Scientist: The starting design is a 64-residue minibinder against a phasin domain-containing protein from Sphingomonadales.

The target sequence is: MAKDPGKGSIDDMAEPLKAAGEAMKASGQKAAENSAALATRVIDHAEANTREAFAALRAAAQANSLPEVLELQTRYMQEQGNRSMTQVKEISEMIARFGRDSIETFKR

The starting binder is: SKKEERLKKAVSIITKQRSDFINKILKSDGFVSLEKFLQIADLLIAYKLTIKIVEDKVDKEFKN

Here is the predicted structure of the unmutated complex.
């Protein structure tokens, strides 16, 4: 069987990152149309996520053992997962509302 | 070596956690957004730094 390319390196993340980049392009076009409110919420979420990511890195650097680092990373990923679900839901709702408004305008 | 094996195991755990999370984000909401990209970028930066930290801890285990 072929090697398992999906584990153990940054190269294994290339396809998800490419998909994310194309998604960002489409979303950036919509954000430009629906302006400051969307951009502000995205920035607020990025600030919170970055703050928590650095807090987790700081905790890992201060950890006394490898098992402690792994536990801290597992906890961080769980916390980030919860936070991301809330954040993405909010952004999706904002974009859906803006799409509805555009349809209403066109129907006139 | 034992050091290399321990490093591989730890890196594999962290890599799988991040890969699974990224794939979940891309699938779970059915919507593609700038938000998802920024979340993944943060995770990628944190991943690289976390791997460096894991390397340091493994080195300390094997230095006596």
């Amino acid at each position: 069987m072929a090697k398992d390319p999906g584990k153990g390196s940054i190269d294994d993340m290339a396809e998800p990152l490419k998909a994310a980049g194309e998604a960002m392009k489409a979303s950036g076009q919509k954000a430009a149309e629906n302006s400051a409110a969307l951009a502000t919420r995205v920035i607020d979420h990025a600030e919170a996520n970055t703050r928590e990511a650095f807090a987790a890195l700081r905790a890992a650097a201060q950890a006394n053992s490898l098992p402690e680092v792994l536990e801290l990373q597992t906890r961080y990923m769980q916390e980030q997962g919860n936070r991301s679900m809330t954040q993405v839901k909010e952004i999706s709702e904002m974009i859906a509302r803006f799409g509805r408004d555009s349809i209403e305008t066109f129907k006139r | 070596s034992k050091k290399e094996e321990r490093l591989k195991k730890a890196v594999s755990i962290i890599t799988k956690q991040r890969s699974d999370f990224i794939n979940k984000i891309l699938k779970s909401d059915g919507f593609v957004s700038l938000e998802k990209f920024l979340q993944i970028a943060d995770l990628l930066i944190a991943y690289k730094l976390t791997i460096k930290i894991v390397e340091d801890k493994v080195d300390k285990e094997f230095k006596n």

How does it sit?

Colleague: Nothing here is measured in a lab; the structures and the effects of mutations are all computed predictions. The binder lays two helices, joined by a loop, against a mostly helical site. Its first helix runs along target L66, L70, Q73, T74 and M77. Its second stretches from L34, against target V42, to I53 and K57, near target A60 and A61. Each candidate is made from the best design so far, the template, and compared with it.

Scientist: Does N23A+F31Y+Y47A bind more tightly than the starting design?

Colleague: No, predicted binding is weaker. In the template, loop residue F31 rests on target I95, while binder N23 and Y47 only graze the target. The candidate has no reliable placement, so its contacts cannot tell us which mutation is responsible.

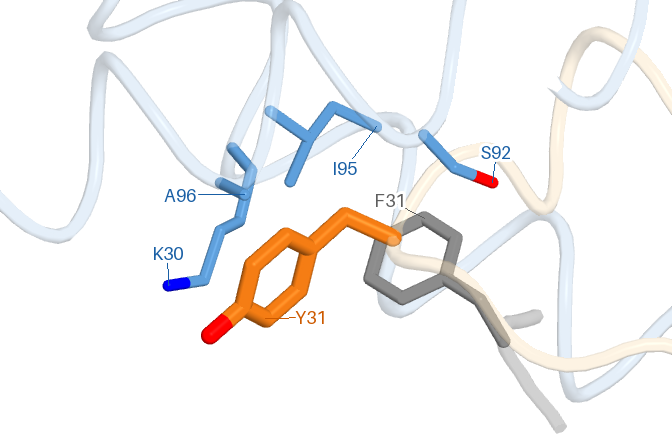
F31Y is overlaid on the template's pose near target K30, S92, I95 and A96, with the old side chain gray, the new one orange and target residues blue. Here and below, any dashes link polar atoms that lie close in one sampled model; the text counts only contacts that most of the models share.

Scientist: Is I13M+D29Q better, worse or the same?

Colleague: Far worse, as predicted. Binder I13 in the first helix contacts target L70, while D29 in the loop has no steady partner. Flexible methionine may fit that leucine less well than branched isoleucine, but the pose is uncertain and the loop also loses a charge.

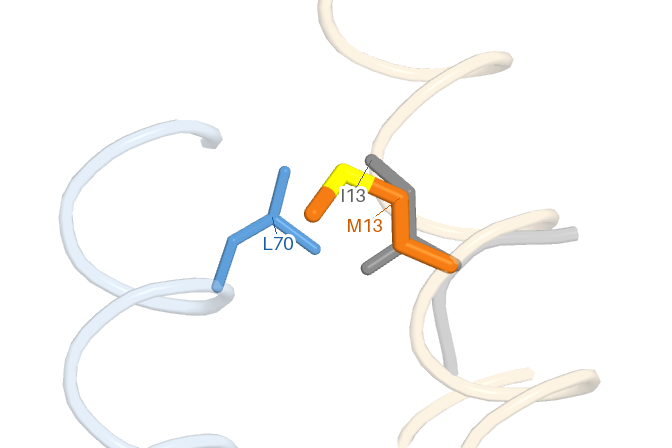
I13M is overlaid on the template's pose beside target L70.

Scientist: Does R18N+F21W+Y47F favour or disfavour binding?

Colleague: It strongly disfavours predicted binding. On the first helix, R18 hydrogen-bonds to target Q73, and F21 lies over target M77, Q80 and G81. Asparagine may be too short or tryptophan too bulky, while binder position 47 loses a hydroxyl. Without a dependable pose, these remain guesses.

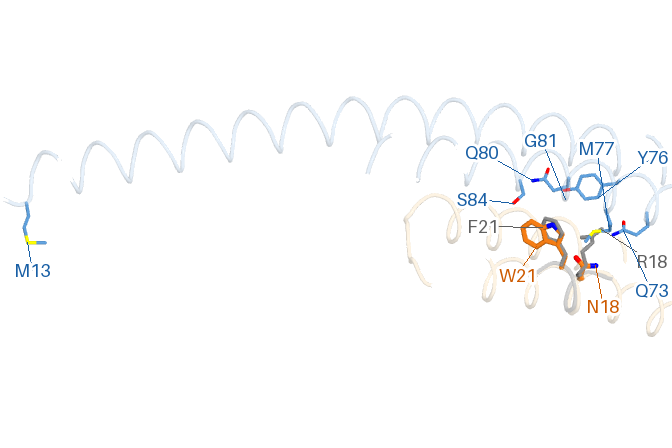
F21W and R18N are shown with target M13, Q73, Y76, M77, Q80, G81 and S84.

Scientist: How would I53N change engagement with the target?

Colleague: It greatly weakens modelled engagement. Binder I53, on the second helix, sits against target A60 and A61, and with asparagine no clear pose emerges. Alanine's methyl group offers an amide no hydrogen bond, so this patch probably needs a nonpolar partner.

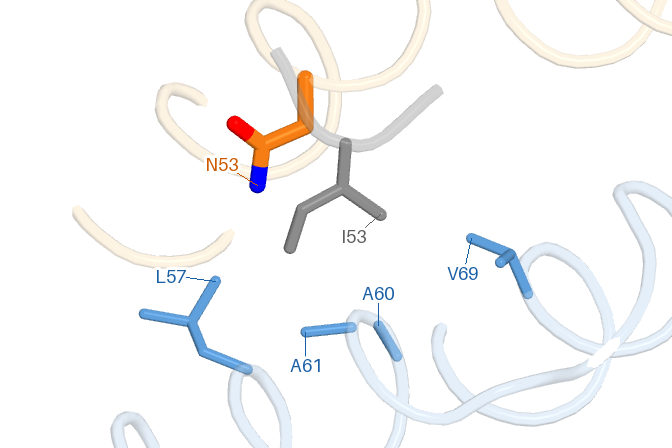
I53N is overlaid on the template's pose among target L57, A60, A61 and V69.

Scientist: True or false: L34K would favour binding.

Colleague: False; it is predicted to disfavour binding heavily. Near the start of the second helix, L34 touches target V42, and its backbone hydrogen-bonds to target S27. The lysine candidate cannot be placed reliably, plausibly because burying a charge against valine is costly.

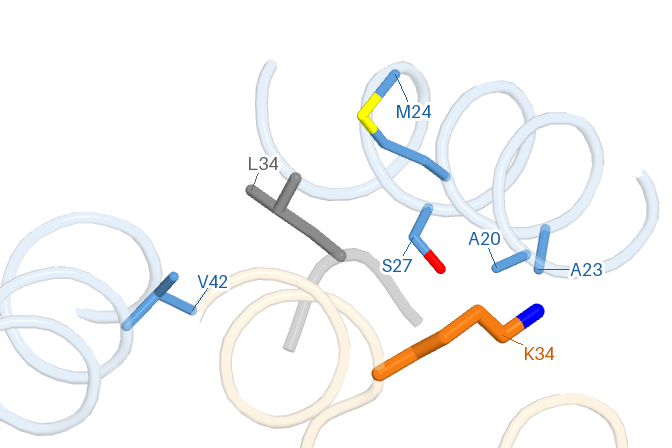
L34K is overlaid on the template's pose near target A20, A23, M24, S27 and V42.

Scientist: Is R18Y a poorer binder than the template?

Colleague: No, it is predicted to be far better, and becomes the template. Tyrosine keeps arginine's hydrogen bond to target Q73 and adds packing against target Q73, Y76 and M77. A ring with a polar tip seems well suited to this mixed surface. The pose also shifts: binder F31 reaches target S84 and binder I53 reaches target V69, while binder L43 leaves target M77.

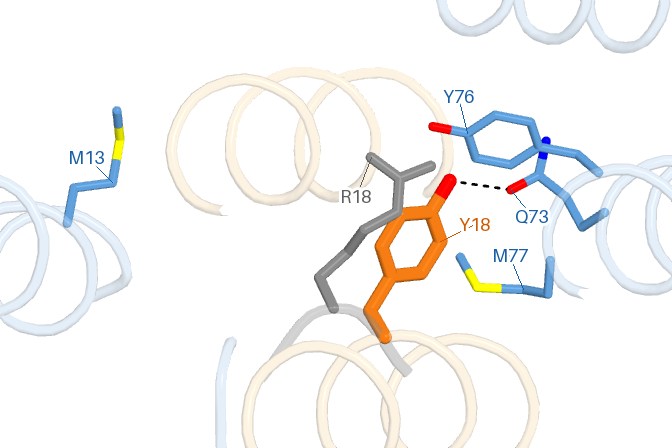
R18Y is shown with target M13, Q73, Y76 and M77.

Scientist: Does F21P bind more tightly than this template?

Colleague: No, computed binding is much weaker. The ring covering target M77, Q80 and G81 is gone, and no trustworthy pose remains. Proline also lacks the backbone hydrogen that a helix uses for bonding, so it may distort the first helix.

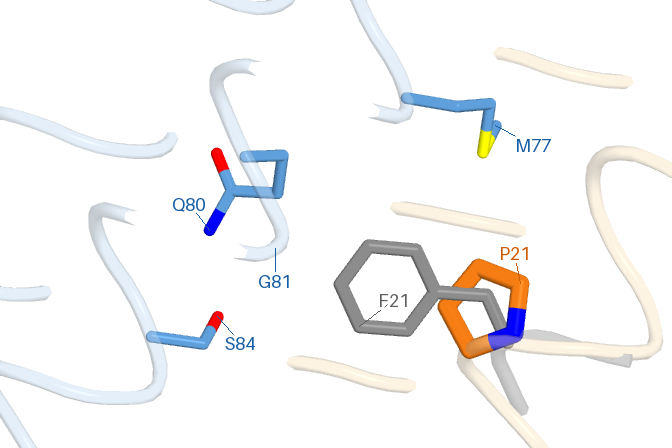
F21P is overlaid on the template's pose by target M77, Q80, G81 and S84.

Scientist: Is R6H+F21G better, worse or the same?

Colleague: Worse, by prediction. Histidine preserves the contact that binder R6, early in the first helix, makes with target L66. Glycine keeps none of the steady contacts of binder F21, making it the likelier cause. The second helix also loses packing on target V42, A46 and V69, despite gains at target Y76 and Q73.

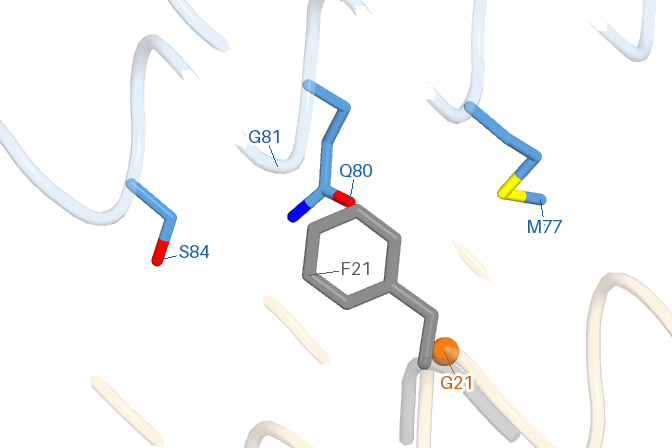
F21G is shown with target M77, Q80, G81 and S84.

Scientist: Does Y47W+K57V favour or disfavour binding?

Colleague: It is predicted to do neither, so the template stays. Neither ring at binder position 47 has a steady partner. Binder K57 hydrogen-bonds to the backbone of target A61 and A63; valine gives that up and lies against target S65 and L66. A new bond from binder E61 to the backbone of target L66 may help compensate.

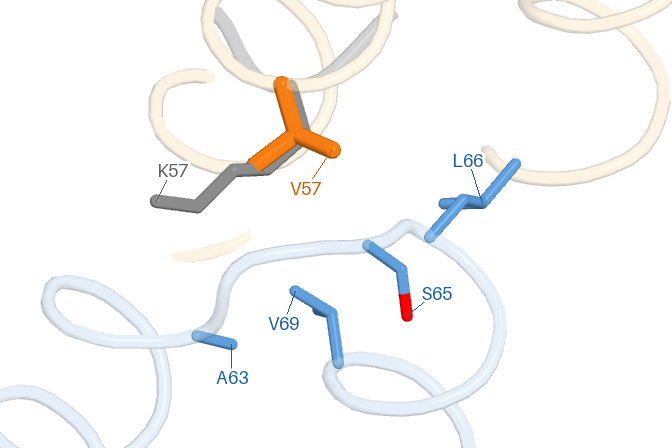
K57V is shown near target A63, S65, L66 and V69, with the old binder overlaid on the new pose.

Scientist: How would Q17L+D42T change engagement?

Colleague: It strengthens predicted engagement, and both mutations enter the template. On the first helix, L17 trades glutamine's hydrogen bond to target T74 for packing across target Q73, T74 and M77. On the second, T42 loses aspartate's bonds to target T50 and only brushes that area. Binder L43 regains target M77, among other adjustments. Broader nonpolar contact may outweigh the lost bonds, though neither mutation is tested alone.

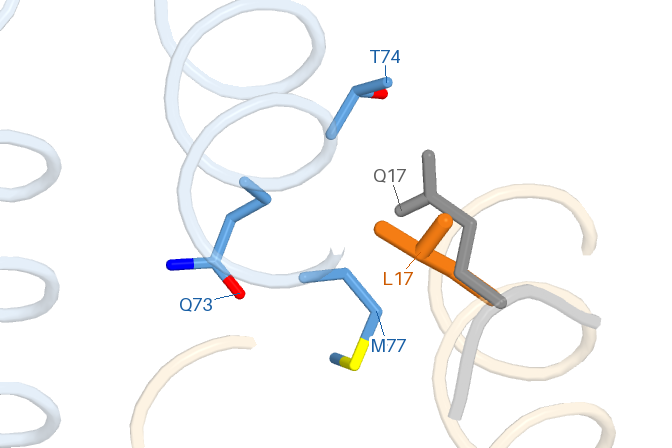
Q17L is shown with target Q73, T74 and M77.

Scientist: True or false: K9E+E35M would favour binding.

Colleague: False; expected binding falls sharply. Binder E35, on the second helix, hydrogen-bonds to target H45 and touches target V42. Methionine loses that bond and meets target Q80 in a shifted pose, suggesting that glutamate helps align the helix. Binder position 9 has no steady contact either way, though its charge reversal could contribute.

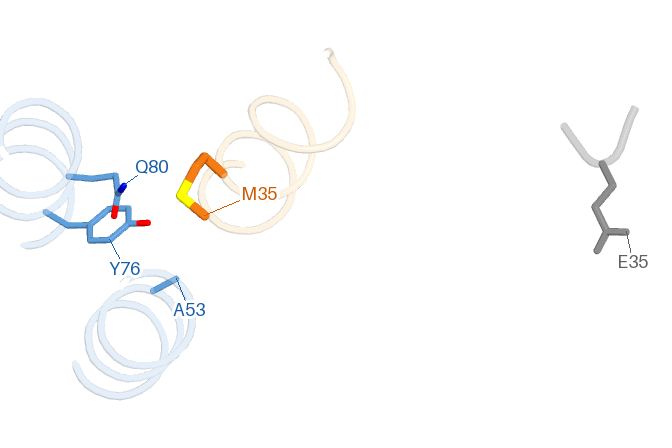
E35M is shown near target A53, Y76 and Q80, with the old binder overlaid on the new pose.

Scientist: Is G30E+F31M+T50A a poorer binder?

Colleague: No, it is a better one in the predictions, and becomes the template. The loop's contacts change little: E30 skims the target as glycine does, and M31 takes over phenylalanine's contact with target V88. Binder A50 gives up a hydrogen bond to target Q73. Elsewhere, binder T42 gains a bond to target T50, and binder I53 and K57 regain target V69 and L66, respectively. The smaller alanine might let the second helix settle, but the credit belongs to the set.

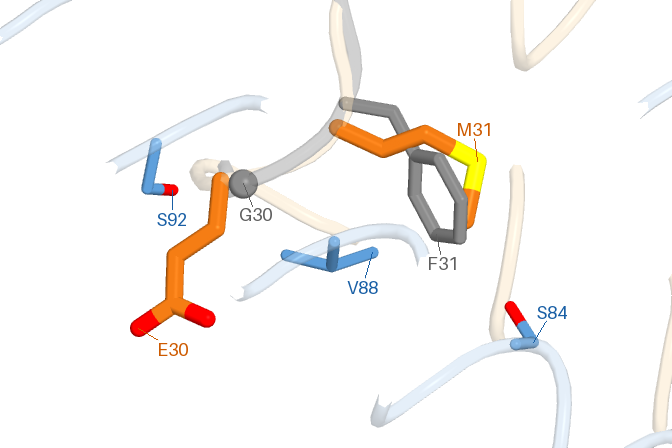
F31M and G30E are shown with target S84, V88 and S92.

Scientist: Does F21S+A50N+I53R bind more tightly?

Colleague: No, predicted binding is far weaker. Serine removes the binder's ring from target M77, asparagine adds a polar group near target L57, and arginine brings a charge to the patch of target L57, A60, A61 and V69. Any of these could spoil nonpolar packing, and no reliable pose is found.

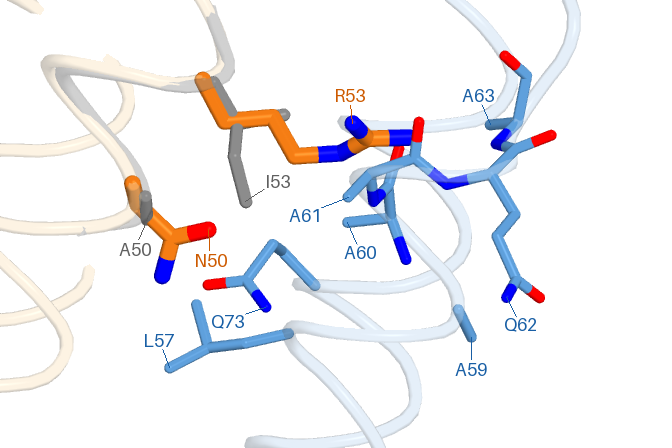
I53R and A50N are overlaid on the template's pose near target L57, A60, A61 and Q73.

Scientist: Is I13V better, worse or the same?

Colleague: About the same, as modelled, so I13 stays. Valine is one carbon smaller and only just reaches target L70, which isoleucine contacts fully. Close packing at this spot appears dispensable.

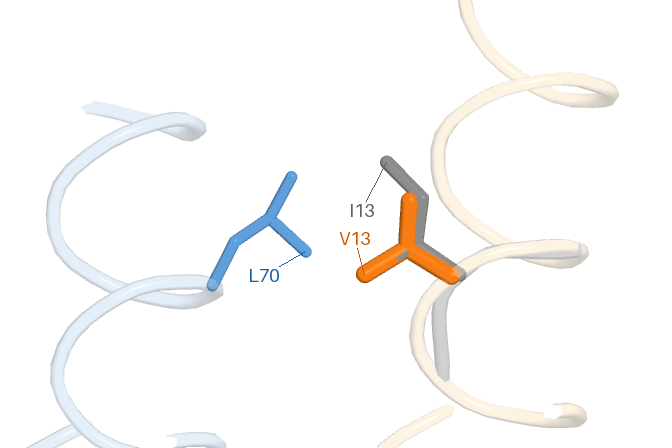
I13V is shown beside target L70.

Scientist: Does F21M+I53D+V54W favour or disfavour binding?

Colleague: It strongly disfavours computed binding. Aspartate puts a charge where binder I53 meets the nonpolar patch around target A60, methionine removes the ring over target M77, and tryptophan may crowd target L66, the partner of binder V54. The pose is unresolved, and their shares cannot be separated.

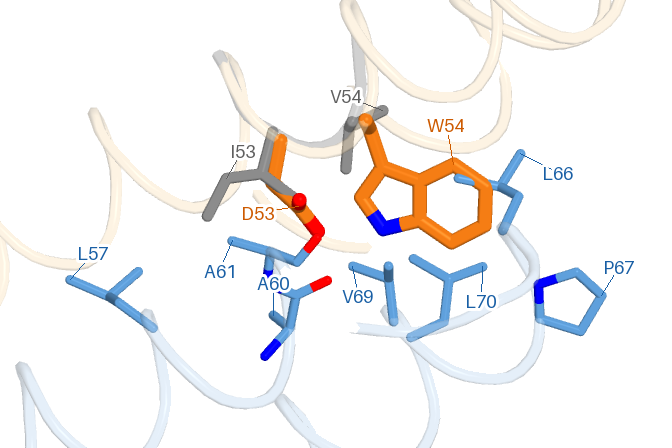
I53D and V54W are overlaid on the template's pose near target L57, A60, A61, L66 and V69.

Scientist: How would L49I+A50L+F62D change engagement?

Colleague: It leaves predicted engagement essentially unchanged, and is not carried forward. On the second helix, I49 keeps leucine's contacts with target F54 and L57, and L50 reaches target L57 and Q73 more fully than alanine. Binder position 62 has no steady partner either way. The first helix loses contacts with target L66 and Q73, perhaps cancelling the gains.

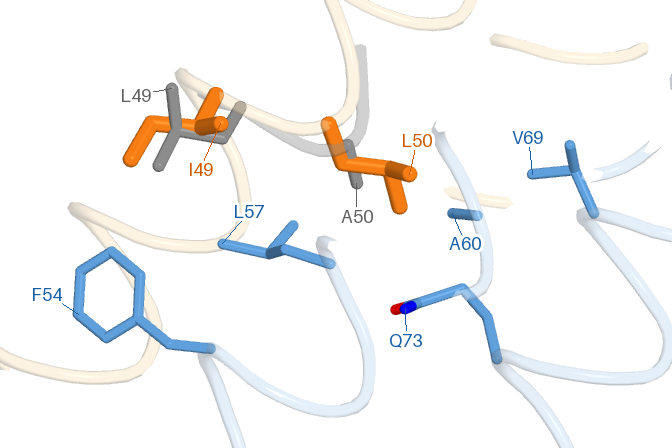
A50L and L49I are shown with target F54, L57, A60, V69 and Q73.

Scientist: True or false: L43V+I53Y would favour binding.

Colleague: False; it is expected to disfavour binding. Shortening binder L43 to valine loses target M77. Tyrosine at binder position 53 keeps target L57, A60 and A61 but loses target V69, and binder K57 drops its bond to the backbone of target A61. Too little reach at one site, too much bulk at the other, or both could explain it.

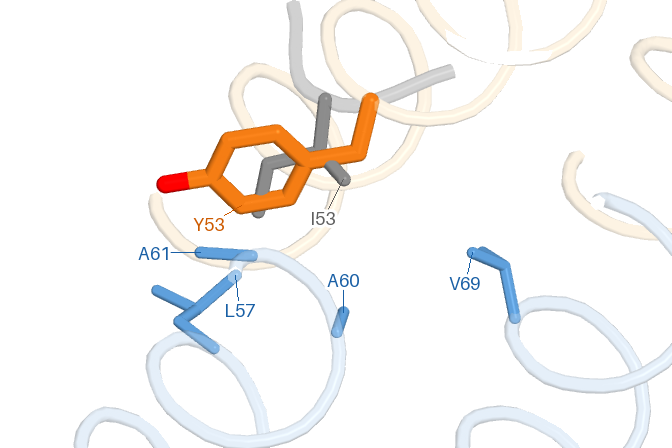
I53Y is shown with target L57, A60, A61 and V69.

Scientist: Is Y18Q+F21L+Q39Y a poorer binder?

Colleague: Yes, far poorer in the predictions. Binder Q18 retains only target M77, losing the bond to target Q73, and binder L21 retains only target Q80. On the second helix, Y39 keeps glutamine's hydrogen bond to target S84 and adds one to target Q80, along with packing. Those gains apparently cannot replace the two rings on the first helix.

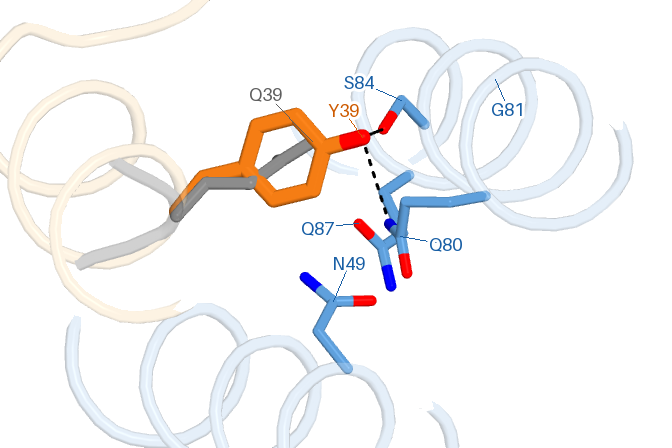
Q39Y is shown with target N49, Q80, G81, S84 and Q87.

Scientist: Does L17M bind more tightly?

Colleague: No, predicted binding is essentially unchanged, so L17 stays. In this template, leucine touches target Q73 and T74. Methionine keeps both and adds target M77, but binder L43 loses that same residue, which may make it an even exchange.

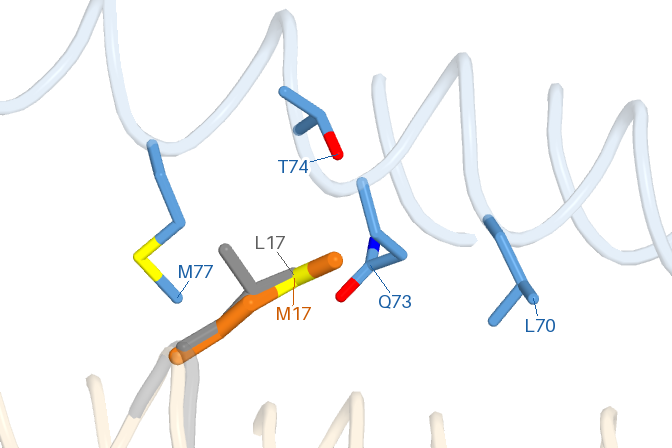
L17M is shown with target L70, Q73, T74 and M77.

Scientist: Which design is best overall?

Colleague: The one carrying Q17L+Y18 in place of the starting pair, together with the other retained changes: in full, Q17L+R18Y+G30E+F31M+D42T+T50A. It is predicted to bind far better than the start, with a confidently modelled interface.

Its sequence is: SKKEERLKKAVSIITKLYSDFINKILKSDEMVSLEKFLQIATLLIAYKLAIKIVEDKVDKEFKN

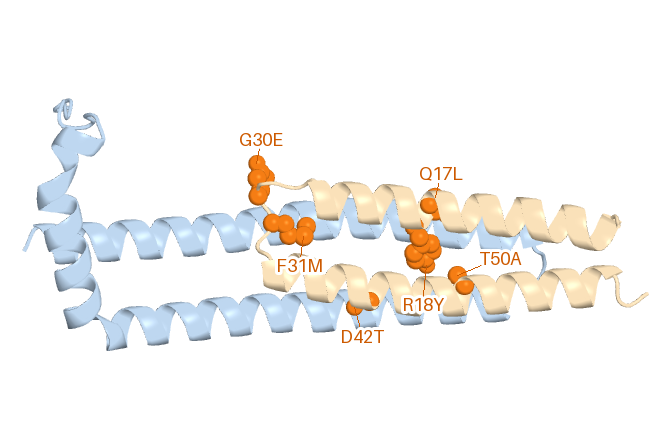
The whole final complex shows the target in pale blue and the binder in pale orange, with side chains that differ from the start as orange spheres.

Scientist: What does this target want from a binder?

Colleague: The predictions favour two aromatic residues on the first helix: Y18, packing around target Y76 and M77 while bonding to target Q73, and F21, covering target M77, Q80 and G81. R18Y is the only gain traced to a single mutation. Every candidate replacing F21 fares worse, though only proline is tested alone. Nearby, binder position 17 accepts leucine or methionine, and position 13 isoleucine or valine.

On the second helix, they favour medium-sized nonpolar side chains: L34 against target V42, and I53 against target L57, A60, A61 and V69. Between them, binder E35, Q39 and T42 hydrogen-bond to target H45, S84 and T50, respectively, although their individual worth is not isolated.

They argue against polar or charged residues at binder position 53, lysine at 34 and proline at 21, and more tentatively against removing E35 or shortening L43. An added contact is not enough by itself, since a gain at one position often comes with a loss elsewhere.